# Designing a minibinder for a Lachnospira nucleotidyltransferase domain

A tryptophan sits on a helix of our target, with a tyrosine beside it and a lysine and a glutamate one turn along. This mix of aromatic rings and charges adjoins a leucine-bearing loop and a cluster of aspartates. The target is a polymerase beta nucleotidyltransferase domain-containing protein from Lachnospira eligens.

Target sequence: MSADKGAILNMKYNLPDRILREIVSFAKEHSITKIILFGSRARGTNTERSDIDIAVYGGDFDGFYWDVKEKTHSLLMFDIVQADVSISDELKEEIEKDGVVIYEKA

Starting minibinder, 92 residues: STAEELAELRDRIHRKIDRVFYERRYGVYVSRYGRYRPAPRGRDPRASARRVARSTLSDYLGDDVAERYVEDLRDARDPESLRSAVRAILAQ

Predicted structure:
């Protein structure tokens, strides 16, 4: 039941399942508290080659950033924002408007 | 066509390699939502770039094929050499 909900949410936002699993694994390893998908993939207007835009909160941001950039098995580019540090008002509004929580620590 | 698809693939892999190397070498996070942000410098930017090349090629080629080229990737000592190694691998 819960796994089916996770798979359905993943397909809804056009985020490849392997990439999501890898991101969640790195998030746990680095004690990240929350990750919000935003941009075209959160809106559903992406192409297969669109960047993956994520806002990341808490934990060891530096370790998480490098693991995602270096170790994900993907040709896609990531744009990874440390969102619990100062970000522009435009970005805050975009995340609030379109953002989808893809990971949150219990 | 196939030739255009391979050229585009090479360009995508090259961009990832160059981006990670730059970020690690100069201690910045590059984002289109900000110009540059301070980051810890990497102790070995070349190793980071090699890991990107390997993980990306493994996605495209599969682990078995990518494994055959591990030494070629390890021997590449800078982004230019690494880009050349990727080009040669994809030409086969």
């Amino acid at each position: 039941m819960s796994a089916d909900k996770g798979a359905i949410l993943n397909m809804k936002y056009n985020l490849p399942d392997r990439i999501l699993r890898e991101i969640v694994s790195f998030a746990k390893e680095h004690s990240i508290t929350k990750i919000i998908l935003f941009g075209s993939r959160a809106r559903g207007t992406n192409t297969e080659r669109s960047d993956i835009d994520i806002a990341v909160y808490g934990g060891d941001f530096d370790g998480f950033y490098w693991d995602v950039k270096e170790k994900t098995h993907s040709l896609l580019m990531f744009d990874i924002v440390q969102a619990d540090v100062s970000i522009s008002d435009e970005l805050k509004e975009e995340i609030e408007k379109d953002g989808v929580v893809i990971y949150e620590k219990a | 066509s196939t030739a255009e698809e391979l050229a585009e693939l090479r360009d995508r892999i090259h961009r990832k390699i160059d981006r990670v190397f730059y970020e690690r070498r100069y201690g910045v996070y590059v984002s289109r939502y900000g110009r540059y942000r301070p980051a810890p410098r990497g102790r070995d930017p070349r190793a980071s770039a090699r890991r990107v090349a390997r993980s990306t090629l493994s996605d495209y080629l599969g682990d078995d094929v990518a494994e055959r080229y591990v030494e070629d990737l390890r021997d590449a000592r800078d982004p230019e050499s690494l880009r050349s190694a990727v080009r040669a691998i994809l030409a086969q």

All structures and binding effects here are computed, not measured. Each design makes one swap in the incumbent, the best binder so far, and is compared with it.

1. Is the design with alanine in place of Lys16 a better binder than the starting one? No, it is predicted to be far poorer. On the binder's first helix, Lys16 hydrogen-bonds to the backbone of the target's Ser74 and Leu76 and lies against Met77. With alanine, no reliable binding arrangement emerges, which suggests that lysine's reach and charged tip anchor this loop.

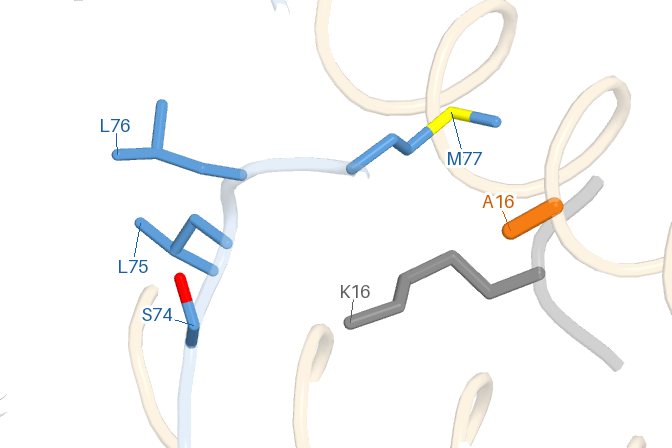
Alanine (orange) in place of the binder's Lys16 (gray), with target residues Ser74, Leu75, Leu76 and Met77 in blue. Here and below, any dashes link polar atoms that lie close in one sampled model; the text goes by what most predictions agree on, which may be fewer bonds.

2. What effect does aspartate in place of Arg12 have on binding? The predicted effect is neutral, so arginine stays. This first-helix arginine rests against the target's Arg49, putting like charges together, and aspartate turns the pairing into a salt bridge. The bridge may gain little because water competes for both charges.

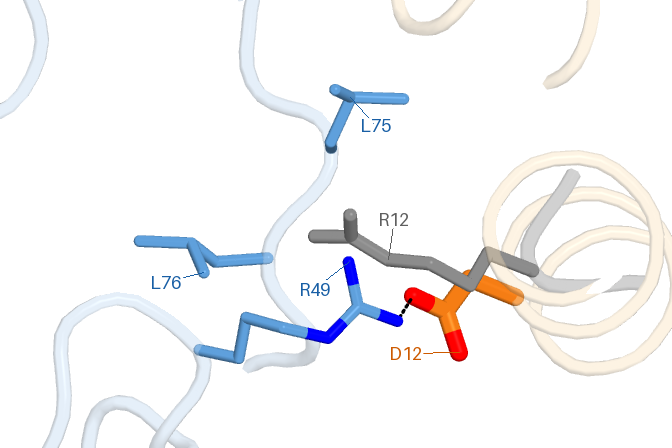
Aspartate in place of Arg12, with the target's Arg49, Leu75 and Leu76.

3. Is proline in place of Arg24 likely to harm binding? Yes, the predicted harm is large. From the first helix, Arg24 lies against the target's Trp66 and forms a salt bridge with Glu70. The proline design has no dependable placement on the target. Proline removes the charge and tends to disrupt helices, and either could contribute.

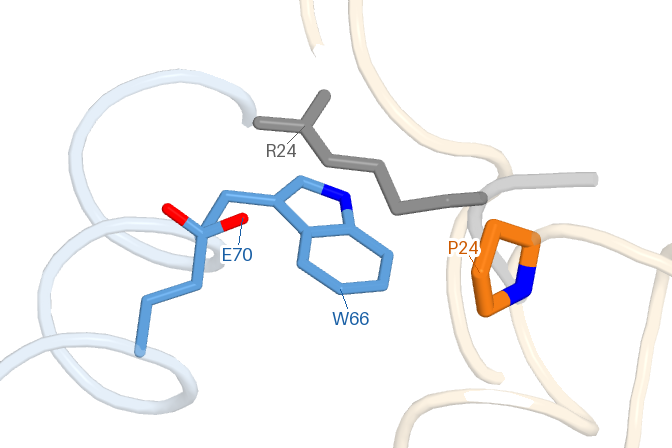
Proline in place of Arg24, with the target's Trp66 and Glu70.

4. How does threonine in place of Ser55 alter the interaction? The modelled interaction is enhanced, and this design becomes the incumbent. On the binder's second helix, serine touches the target's Lys71 and hydrogen-bonds to the backbone of Glu70 and Thr72. Threonine gives up the Glu70 bond, keeps the rest and adds packing against His73. The binder's Lys16 and Asp59 also gain packing against the target's Leu76 and Leu75, respectively. The extra methyl group plausibly helps the loop fit more snugly.

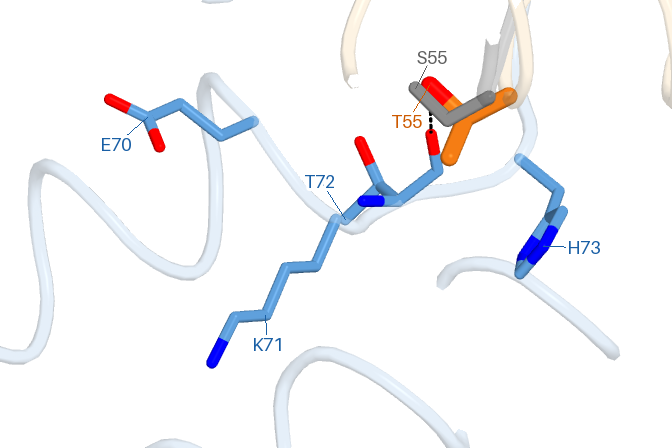
Threonine in place of Ser55, with the target's Glu70, Lys71, Thr72 and His73.

5. How would glutamine in place of Arg35 change the interaction? It is expected to make little difference, and the swap is not kept. Arg35, on the binder's second strand, has no lasting contact with the target. Glutamine reaches the target's Val81 and Gln82 and hydrogen-bonds to the latter's backbone. The contacts alone don't explain why this brings no benefit.

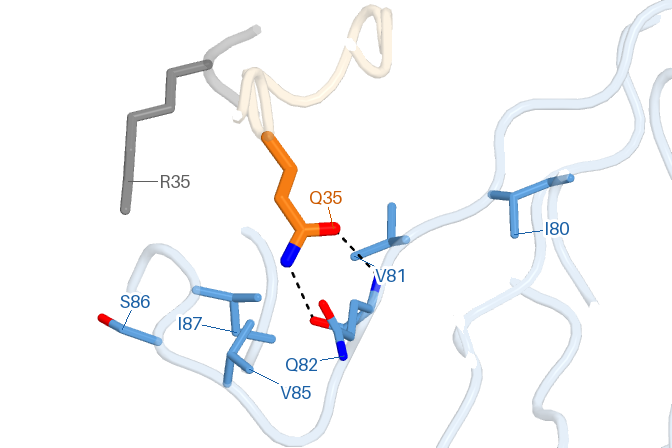
Glutamine in place of Arg35, with target residues including Val81 and Gln82.

6. Does the design with threonine in place of Tyr29 bind more tightly than the incumbent? No, predicted binding is essentially unchanged, so tyrosine stays. From the first strand, Tyr29 spans the target's Phe61, Asp62, Tyr65 and Trp66 and hydrogen-bonds to Asp62. Threonine retains only the Tyr65 and Trp66 contacts, and some packing is lost elsewhere. Other binder residues may compensate: the Val30 backbone now hydrogen-bonds to the target's Tyr65, and the binder's Arg37 meets the target's Phe61.

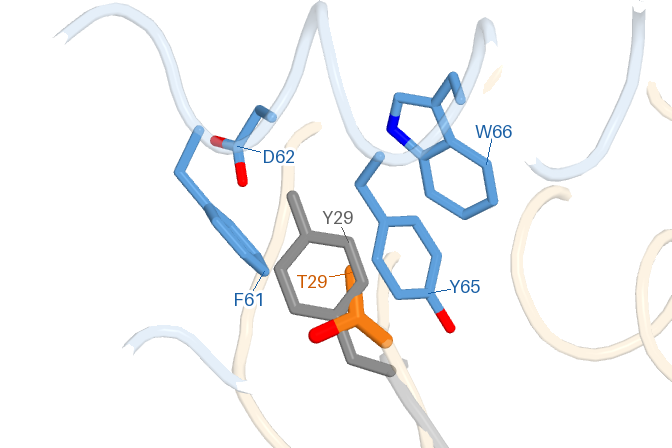
Threonine in place of Tyr29, with the target's Phe61, Asp62, Tyr65 and Trp66.

7. Does histidine in place of Arg51 make a better binder? No, the two are predicted to be on par, and the incumbent stands. Arg51, on the second helix, forms a salt bridge with the target's Glu70, which histidine only grazes. The bridge may be dispensable because the binder's Arg24 and Ser48 also engage that glutamate.

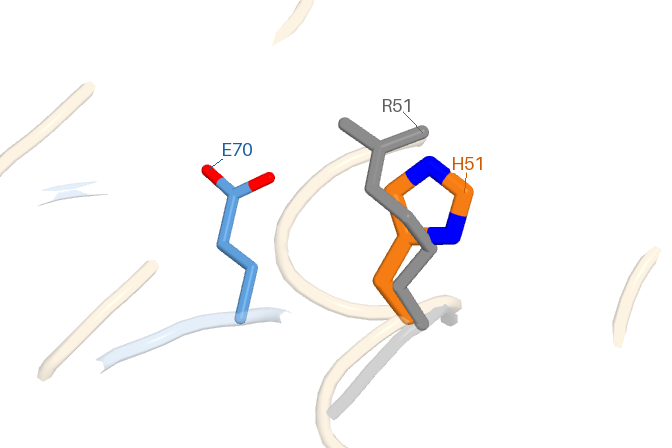
Histidine in place of Arg51, with the target's Glu70.

8. What is the effect of tyrosine in place of Glu23? It is strongly unfavourable for predicted binding. Glu23, on the first helix, nestles against the target's Tyr65 and Trp66, hydrogen-bonds to Tyr65 and pairs with the charge of Lys69. The tyrosine design yields no trustworthy model of the complex. A bulky, neutral ring cannot supply the salt bridge and may not fit the space.

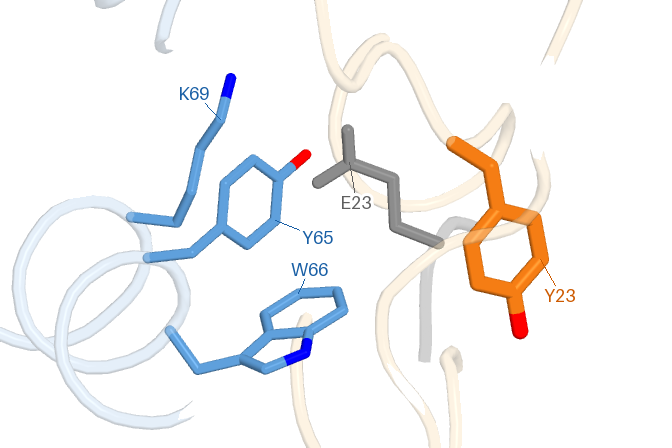
Tyrosine in place of Glu23, with the target's Tyr65, Trp66 and Lys69.

9. Is asparagine in place of Val20 likely to be harmful? Yes, binding is expected to suffer. This first-helix valine sits against the target's Glu70, whereas asparagine only brushes Trp66, Lys69 and Glu70. The binder's Lys16 also loses its packing against the target's Leu76. A compact nonpolar side chain seems to suit this spot better than an amide with no clear partner.

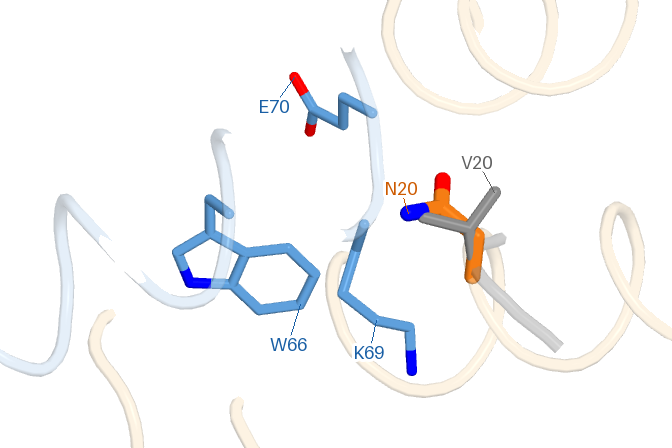
Asparagine in place of Val20, with the target's Trp66, Lys69 and Glu70.

10. How does threonine in place of Ser48 alter the interaction? The computed interaction is diminished. At this second-helix position, both side chains touch and hydrogen-bond to the target's Glu70. Elsewhere, the binder's Val20 gains contact with the target's Lys69, while the binder's Lys16 loses packing against the target's Leu76. These small shifts don't clearly explain why a swap that helps at position 55 hurts here.

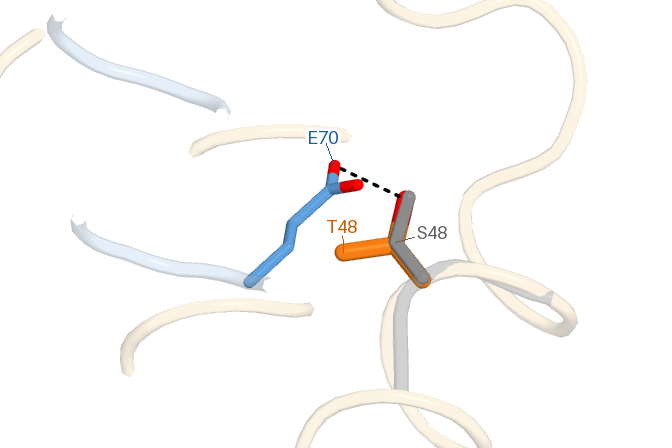
Threonine in place of Ser48, with the target's Glu70.

11. How would glutamate in place of Arg24 change the interaction? It is predicted to weaken it greatly. Arginine's contacts with the target's Trp66 and Glu70 vanish, and glutamate finds no stable partner, perhaps because Glu70 repels it. The binder's Arg43 picks up both target residues, but the binder's Arg12, Ile13 and Lys16 all lose packing, which suggests that the first helix sits less well.

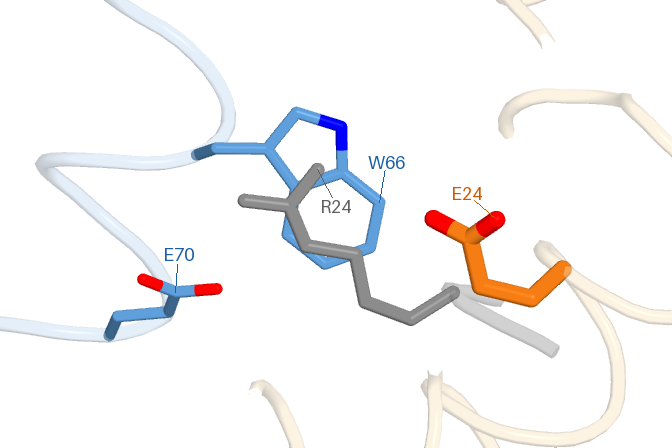
Glutamate in place of Arg24, with the target's Trp66 and Glu70.

12. Does arginine in place of Glu8 give tighter binding? No, computed binding is about the same, and glutamate stays. The swap trades a first-helix salt bridge with the target's Arg49 for a pairing of like charges. The binder's Arg12 meanwhile loses contact with that arginine, possibly offsetting some repulsion. As at position 12, charge near the target's Arg49 appears to matter little.

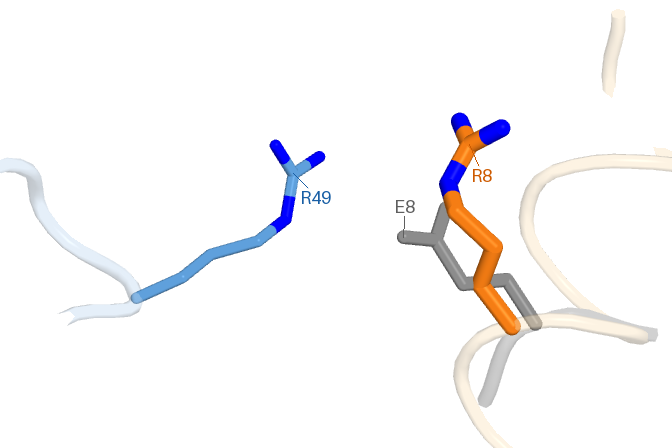
Arginine in place of Glu8, with the target's Arg49.

13. Is the design with aspartate in place of Glu23 a better binder than the incumbent? No, it is predicted to be much poorer. Aspartate keeps the negative charge, yet the binder can no longer be placed with confidence. The side chain is one carbon shorter, so glutamate's full length is probably needed to reach the target's Tyr65, Trp66 and Lys69 from the first helix.

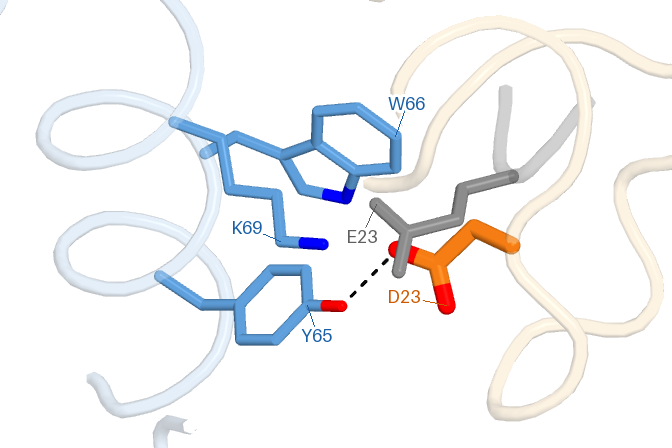
Aspartate in place of Glu23, with the target's Tyr65, Trp66 and Lys69.

14. What does aspartate in place of Arg24 do to binding? The predicted effect is unfavourable. Aspartate holds neither Trp66 nor Glu70 of the target, and the binder's Ile13, Lys16 and Glu23 lose packing, although its Val20, Arg37 and Arg43 gain some. Losing the long, positive side chain is again the likely cause. The contacts leave it unclear why aspartate costs less than glutamate.

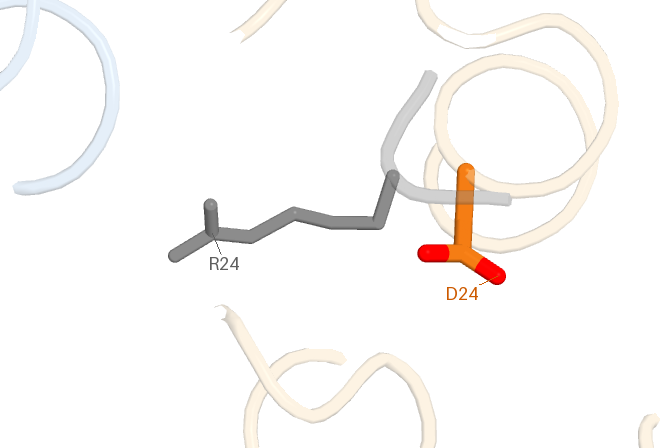
Aspartate in place of Arg24, with the old binder laid onto the new pose and no target residue near enough to draw.

15. Is alanine in place of Leu9 likely to harm binding? No, it is predicted to help, and this design becomes the incumbent. On the first helix, leucine presses against the target's Leu75, which alanine scarcely reaches. The binder's Thr55 gains packing against the target's Thr72, while the binder's Asp59 loses packing against the target's Leu75. A smaller side chain may let the helices settle around the loop, though the contacts do not establish this.

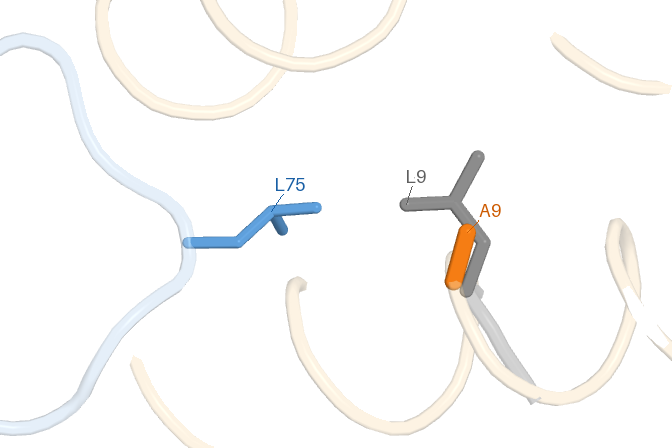
Alanine in place of Leu9, with the target's Leu75.

16. With Ala9 now in the binder, how does aspartate in place of Glu23 alter the interaction? The predicted interaction is sharply diminished, so glutamate stays. Glu23 still engages the target's Tyr65, Trp66 and Lys69 in the incumbent, and shortening it again leaves no convincing bound arrangement. The change at position 9 apparently does nothing to ease the need for reach.

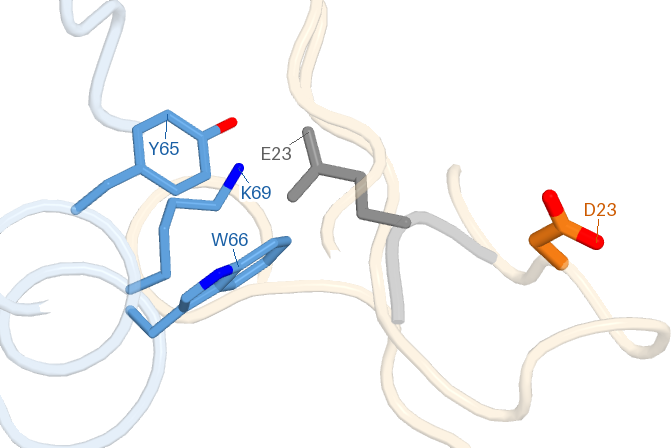
Aspartate in place of Glu23, laid onto the earlier design's pose, with the target's Tyr65, Trp66 and Lys69.

The best design overall is design 15, which carries threonine in place of Ser55 and alanine in place of Leu9. It is predicted to be a far better binder than the start, and its interface is modelled with confidence.

Final sequence: STAEELAEARDRIHRKIDRVFYERRYGVYVSRYGRYRPAPRGRDPRASARRVARTTLSDYLGDDVAERYVEDLRDARDPESLRSAVRAILAQ

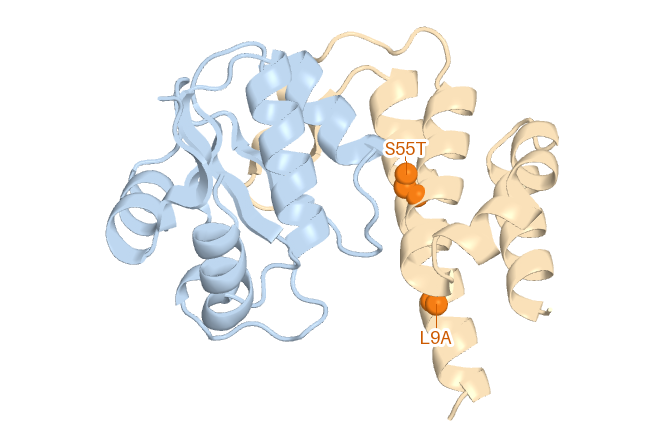
The whole final complex, with the target in pale blue, the binder in pale orange and the binder's Ala9 and Thr55 side chains as orange spheres.

So what does this target want? The predictions favor a first helix with long, charged side chains in specific places: Lys16 for the backbone of the target's loop, Glu23 for its Tyr65, Trp66 and Lys69, and Arg24 for its Trp66 and Glu70. Around these, they favor compact binder residues: alanine at 9, valine at 20, serine at 48 and threonine at 55.

Binder positions 8, 12, 29, 35 and 51 each tolerate the one swap tried, so gaining or losing a salt bridge or hydrogen bond is a poor guide by itself. The binder's Arg32 and Tyr33 engage the target's aspartate cluster in the model, but their importance is untested. The predictions argue against trimming Lys16 to alanine, shortening Glu23 or making it aromatic, placing proline or an acid at 24, and using asparagine at 20 or threonine at 48.